Substitutions in a nanobody against glutaconyl-CoA decarboxylase subunit gamma

Target, from bacterial glutaconyl-CoA decarboxylase subunit gamma: MSVNVVAPMPGTITEILVNVGDQVQEDDEVLVLEAMKMENPICAPSAGKVKEIKVGAKDKVDTNQVLVVIE

Starting nanobody (VHH): EVQLVESGGGVVQPGRSLRLSCAASGFSVRRYLMHWVRQAPGKGLEWIGNIAKKGRTRYNPSLKSLVTISRDDSTNTLYLQMNSLRAEDTAIYYCARLAMPYQGRGGGSSSWGKGTLVTVSS

The two are predicted to dock like this:
């Protein structure tokens, strides 16, 4: 049903690449996480519509924190 | 078996350009986020940039005007173009497929090449 996009590691969100209501495909980039001084695009694990974005740019996040919900 | 082999390093004069190659086997480079990283003698790793599955590149802001990452999916090869080389660009250059829990099957593991040495010397 819905799928959570979670942070794979602690870091800082630098960019949100989608809006609520957007249709995404598997592997589309949804946001960028800076960790270990690298910019890490975080991808949709499956196709679906963006239901909710739980974070904003410059937010600090922890491992497994839910960032985006896709349905 | 996943394998990454960097090549194209050597001694070059300051101000010159150099293109490094990273030949991959055991997986398709177009299906993974791929990175270039370097390590100068006695220093830690410095991220150069990456190329995403869909071809978007991102770069370390301090290097972005000097480097270009590209990929040839038909030869399964990653490239790093470096311009206007300086002595501080002397380093071992690595390509890498770094593990991400949501990227690939079951999280996967990191894979690194052996590196290729670039020495910038007058």
């Amino acid at each position: 049903m819905s799928v959570n996009v979670v942070a794979p590691m602690p870091g800082t969100i630098t960019e949100i690449l989608v809006n609520v209501g957007d249709q995404v495909q598997e592997d589309d980039e949804v946001l960028v996480l800076e960790a270990m001084k690298m910019e890490n695009p975080i991808c949709a694990p499956s196709a679906g519509k963006v239901k909710e974005i739980k974070v904003g740019a410059k937010d600090k996040v922890d491992t497994n924190q839910v960032l985006v919900v896709i349905e | 078996e996943v394998q990454l082999v960097e090549s194209g390093g050597g001694v070059v004069q300051p101000g010159r350009s150099l293109r490094l190659s990273c030949a991959a086997s055991g997986f398709s480079v177009r299906r993974y986020l791929m990175h270039w990283v370097r390590q100068a003698p006695g220093k830690g790793l410095e991220w150069i940039g990456n190329i995403a599955k869909k071809g978007r590149t991102r770069y370390n802001p301090s290097l972005k005007s000097l480097v270009t990452i590209s990929r040839d999916d038909s030869t399964n090869t990653l490239y790093l173009q470096m311009n206007s080389l300086r002595a501080e660009d002397t380093a071992i250059y690595y390509c890498a497929r770094l593990a991400m829990p949501y990227q690939g099957r079951g999280g996967g593991s990191s894979s690194w090449g052996k590196g290729t040495l670039v020495t910038v010397s007058s």

The site on the target comprised strand residues V3 to V6, V32 and M38 to C43, with loop residues A7 to M9, L17, E26 to E29, M36, K37, P45, T63 and N64. Each chain was numbered sequentially, with no antibody numbering scheme. All structures and binding changes were computed, and none was confirmed by measurement.

1. As a result of Q103A in CDR3, predicted affinity was neither gained nor lost. Neither the start nor the mutant could be placed reliably on the target, so no contacts could be compared. The start remained the running best.

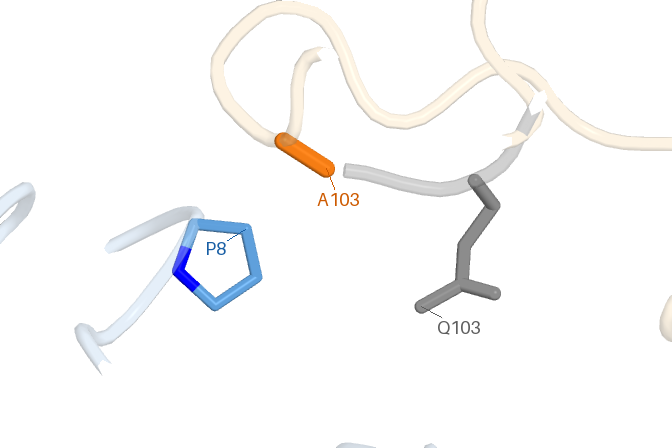
Q103A near target P8, with the old binder laid onto the new pose (old side chain gray, new one orange, target residues blue). Each close-up shows one of several predicted models, with close polar atoms joined by dashes; the text goes by what most predictions agree on, which may be fewer bonds.

2. L33M in CDR1 was predicted to make the binder looser than the running best, and was dropped. A branched side chain became a longer, more flexible one, but without a dependable pose the cause stayed unknown.

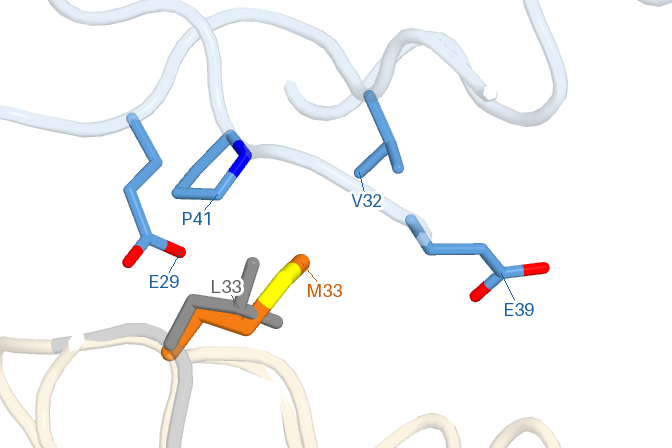
L33M with target E29, V32, E39 and P41, the old binder laid onto the new pose.

3. The interaction between the target and the L33F, K53H mutant was predicted to suffer. Rings entered both CDR1 and CDR2, the pose stayed uncertain, and neither substitution could be blamed alone. Both were dropped.

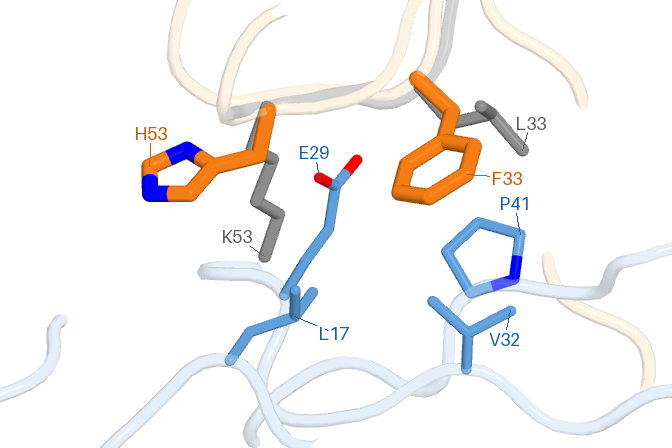
L33F and K53H with target L17, E29, V32 and P41, the old binder laid onto the new pose.

4. With L33I, computed affinity stayed about level. Isoleucine preserved the size and hydrophobicity of leucine, which may explain the tolerance, though no reliable pose emerged. The binder kept L33.

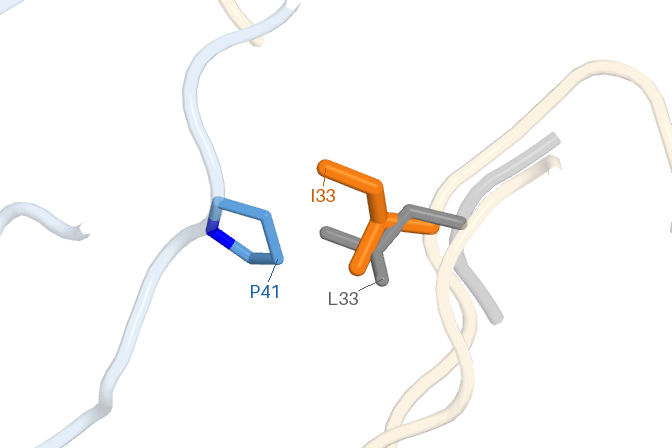
L33I beside target P41.

5. K54H and R58D together gave a looser binder in the prediction, and were dropped. They made CDR2 less positive, plausibly a poor match for an acidic target, but there were no trustworthy contacts to check this against.

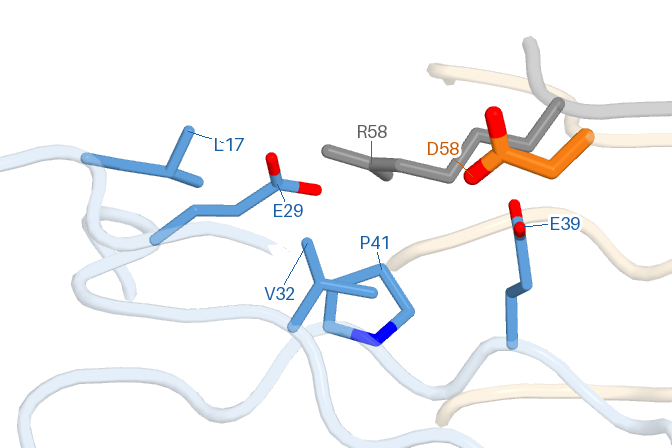
R58D with target L17, E29, V32, E39 and P41.

6. For the R58N mutant, the modelled interaction suffered. Its placement was again unresolved, but losing this CDR2 arginine alone was enough to do harm, suggesting that its charge or reach mattered. The binder kept R58.

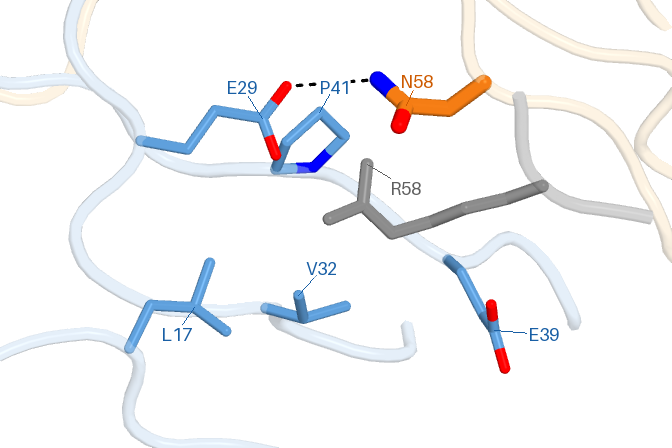
R58N with target L17, E29, V32, E39 and P41.

7. As a result of S110I in CDR3, predicted affinity rose greatly. The binder took a well-defined pose for the first time, with I110 resting against target M9 and M36. Replacing a small polar side chain with a hydrophobic one probably gave the loop an anchor on these methionines. This mutant became the running best.

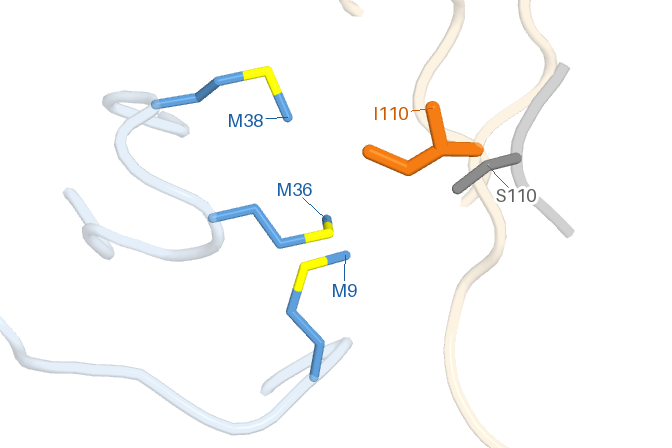
S110I with target M9, M36 and M38, the old binder laid onto the new pose.

8. K54D in CDR2 was expected to loosen binding. Binder K54 had formed a salt bridge with target D28, lain against D27 and hydrogen-bonded to the E26 backbone. The aspartate held no lasting contact, presumably being too short and repelled by this acidic loop. The binder kept K54.

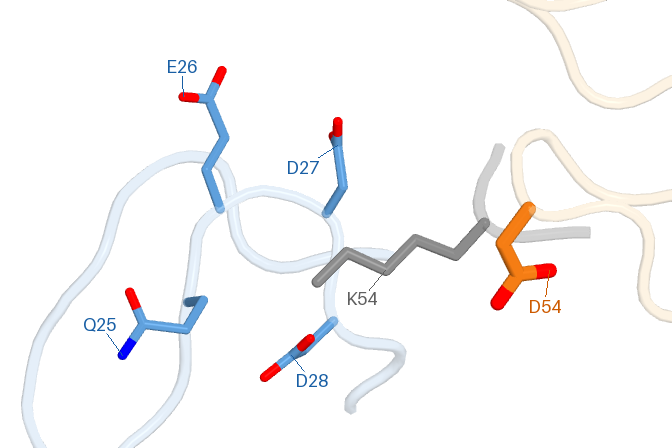
K54D with target Q25, E26, D27 and D28.

9. The interaction between the target and the P101N, G106P mutant was computed to suffer. In CDR3, P101 had sat against target P8, whereas N101 only grazed V6, P8 and N64, and P106 lost the glycine's faint contact with target N64. Binder Y102 gained packing on target P45, while I110 lost its packing on M9. This mutant could not separate the two substitutions, and was dropped.

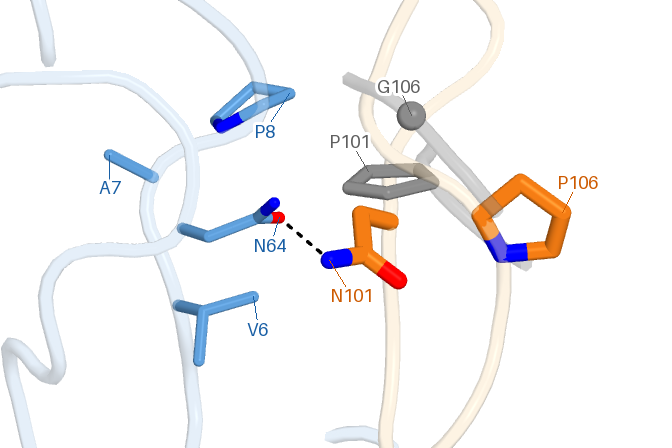
P101N and G106P with target V6, A7, P8 and N64.

10. With H35W in CDR1 and A52K in CDR2, much predicted affinity was lost. Binder H35 had packed against target M38 and hydrogen-bonded to N40, while A52 had brushed E29 and P41. The mutant had no reliable pose, perhaps because one or both larger side chains crowded the interface. Both were dropped.

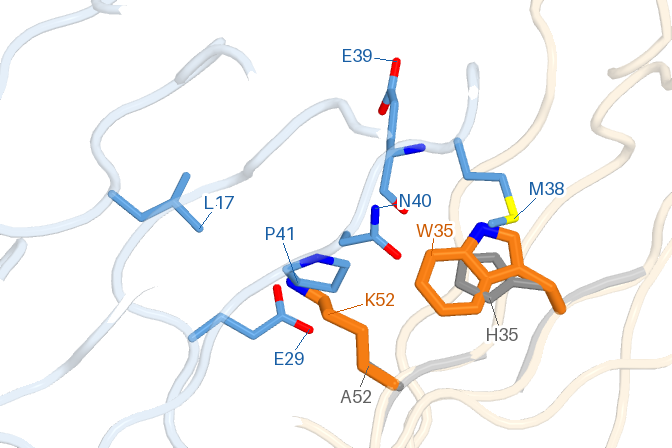
H35W and A52K with target L17, E29 and M38 to P41, the mutant laid onto the earlier design's pose.

11. Q103A, now on the S110I background, left the binder neither tighter nor looser in the prediction. Neither side chain held a persistent target contact, which fitted the lack of effect. The running best was unchanged.

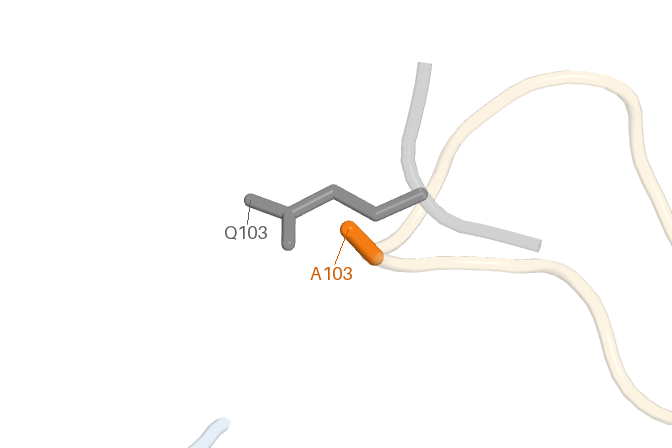
Q103A, with no target residue close enough to be drawn.

12. For the R56K mutant in CDR2, the modelled interaction was essentially unaffected. The arginine's salt bridge with target E29 dwindled to a light touch, while the backbone of binder G104 gained a hydrogen bond to target N64. Either the bridge contributed little or the new bond offset it. The binder kept R56.

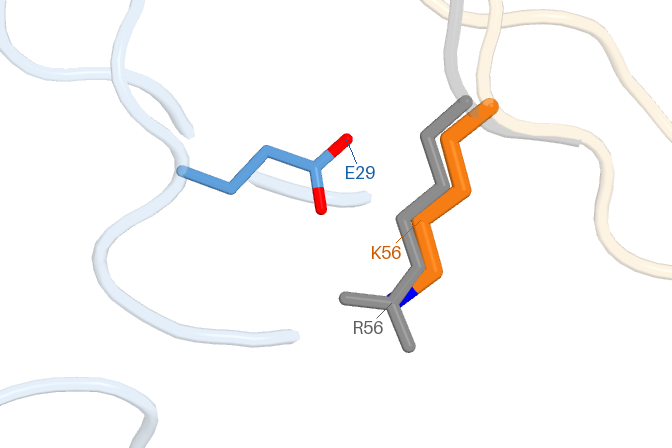
R56K beside target E29.

13. As a result of G106T, computed affinity was neither gained nor lost. Glycine and threonine both just reached target N64, suggesting room for a small side chain in this pose. The binder kept G106.

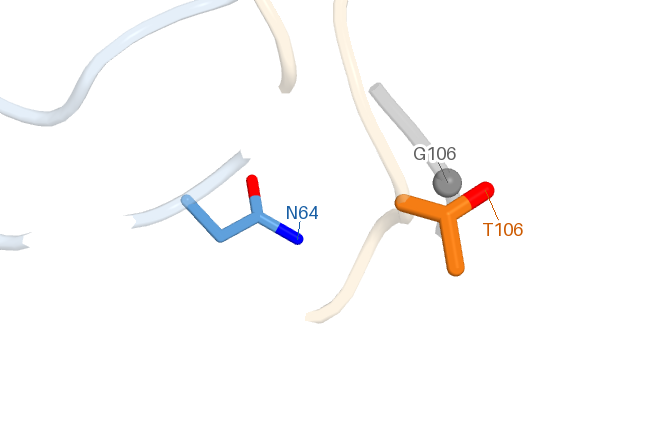
G106T beside target N64.

14. K53N in CDR2 was predicted to leave binding about as tight as before. Both residues lay against target D27, and the lysine's salt bridge to it became a hydrogen bond, apparently an adequate replacement. The binder kept K53.

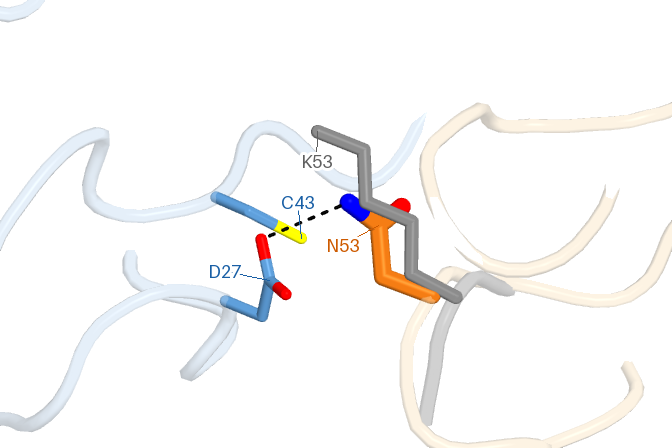
K53N with target D27 and C43.

15. The interaction between the target and the P101N mutant was predicted to benefit. N101 only skimmed target P8, where proline had packed, and binder I110 lost its packing on M9 and M36. In exchange, binder M100 settled against target M9 and N40, and Y102 formed a backbone-to-backbone hydrogen bond with target V6. Removing the rigid proline probably let CDR3 reseat itself. The result also implicated G106P in the loss in mutant 9. P101N joined S110I in the running best.

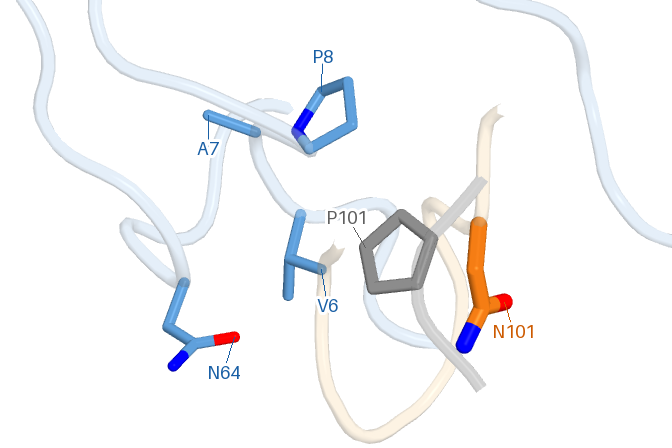
P101N with target V6, A7, P8 and N64.

16. As a result of Q103A and G104D, predicted affinity was gained. Binder Q103 had by now come to lie against target V3 and P45, and alanine retained the P45 contact. G104 had only brushed target N4, V6 and N64, whereas D104 hydrogen-bonded to the N4 backbone through both its own backbone and its side chain. Pairing with this strand was a plausible source of the gain, but G104D was never tested alone. Both substitutions were carried forward.

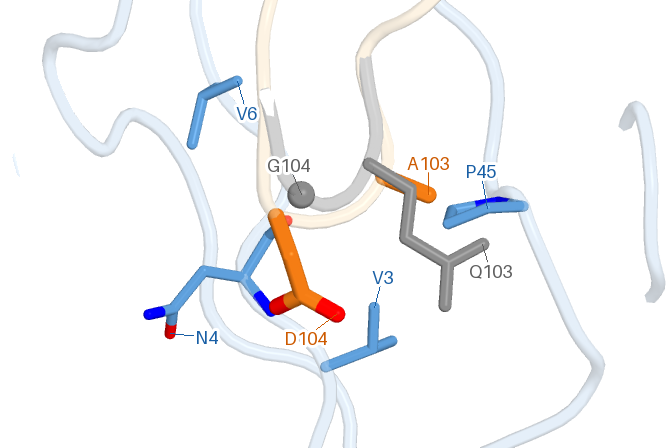
Q103A and G104D with target V3, N4, V6 and P45.

17. R58N, repeated on this background, was predicted to make the binder far looser than the running best. R58 had formed a salt bridge with target E29 and rested on P41, while asparagine kept only a marginal contact with P41. Together with mutant 6, this suggested a need for a long, positive side chain. The binder kept R58.

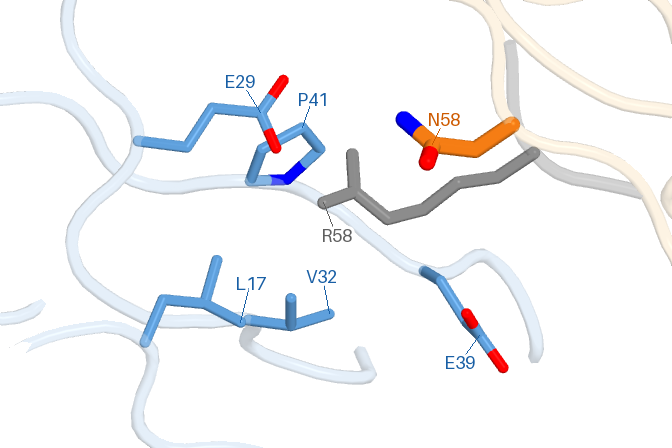
R58N with target L17, E29, V32, E39 and P41.

18. For the G106Y mutant, the computed interaction suffered badly. The glycine's backbone hydrogen bond to target N64 gave way to glancing contacts with T63 and N64. Binder G108 gained a backbone bond with target P8, but M100 lost its packing on M9 and N40, and D104 its backbone pairing with N4. Since threonine had been tolerated on an earlier background, the ring's bulk may have displaced the loop. The binder kept G106.

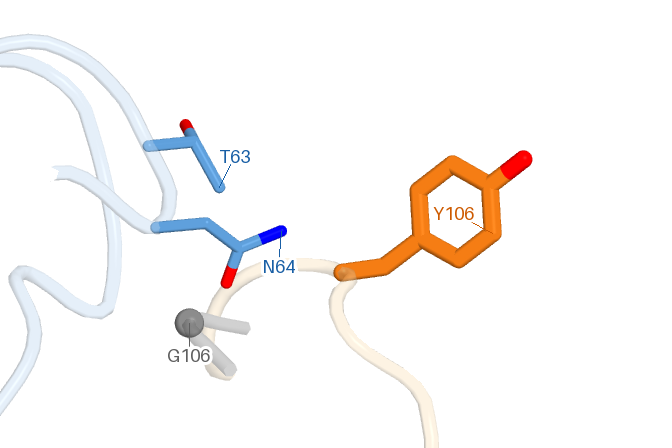
G106Y with target T63 and N64, the old binder laid onto the new pose.

19. With G108Y in CDR3, predicted affinity was gained. The glycine had scarcely reached target P8 and M9, whereas tyrosine lay against M9 and M36. Aromatic rings pack well on methionine, and this one probably helped by covering the patch that binder I110 had left. The substitution was kept.

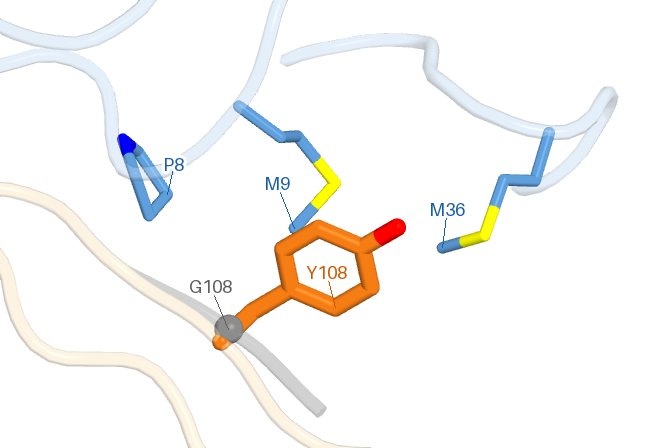
G108Y with target P8, M9 and M36.

The best design overall was mutant 19, carrying P101N, Q103A, G104D, G108Y and S110I. It had a confidently modelled interface and was predicted to bind far better than the start.

Final nanobody: EVQLVESGGGVVQPGRSLRLSCAASGFSVRRYLMHWVRQAPGKGLEWIGNIAKKGRTRYNPSLKSLVTISRDDSTNTLYLQMNSLRAEDTAIYYCARLAMNYADRGGYSISWGKGTLVTVSS

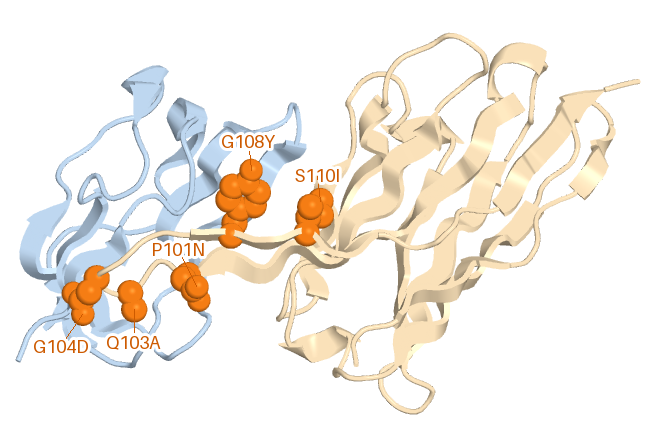
The whole final complex, with the target pale blue, the binder pale orange and the side chains that differ from the start as orange spheres.

Against this target, the predictions favored hydrophobic cover for M9 and M36, supplied first by binder I110 and finally by Y108, with L98 and M100 also on M9. They also favored a CDR3 able to lay its backbone along the target, with binder Y102 bonded to target V6, D104 to N4, G106 to N64 and G107 to P8. That arrangement went with asparagine rather than proline at binder position 101, a small residue at 106, and the Y102 ring against target V5, I42 and C43.

Opposite the acidic loop, the predictions favored long, positive side chains in CDR2, above all binder R58 at target E29, and K54 at D28. Binder position 53 tolerated a neutral hydrogen-bond donor, and 56 tolerated lysine. The target strand from M38 to P41 was held by binder L33, H35, W47 and N50, with leucine or isoleucine preferred to methionine at 33; W47 and N50 were never varied. The changes to avoid, on these predictions, were an acid at binder position 54, loss of the arginine at 58, proline or a bulky ring at 106, and enlarging 35 and 52 together.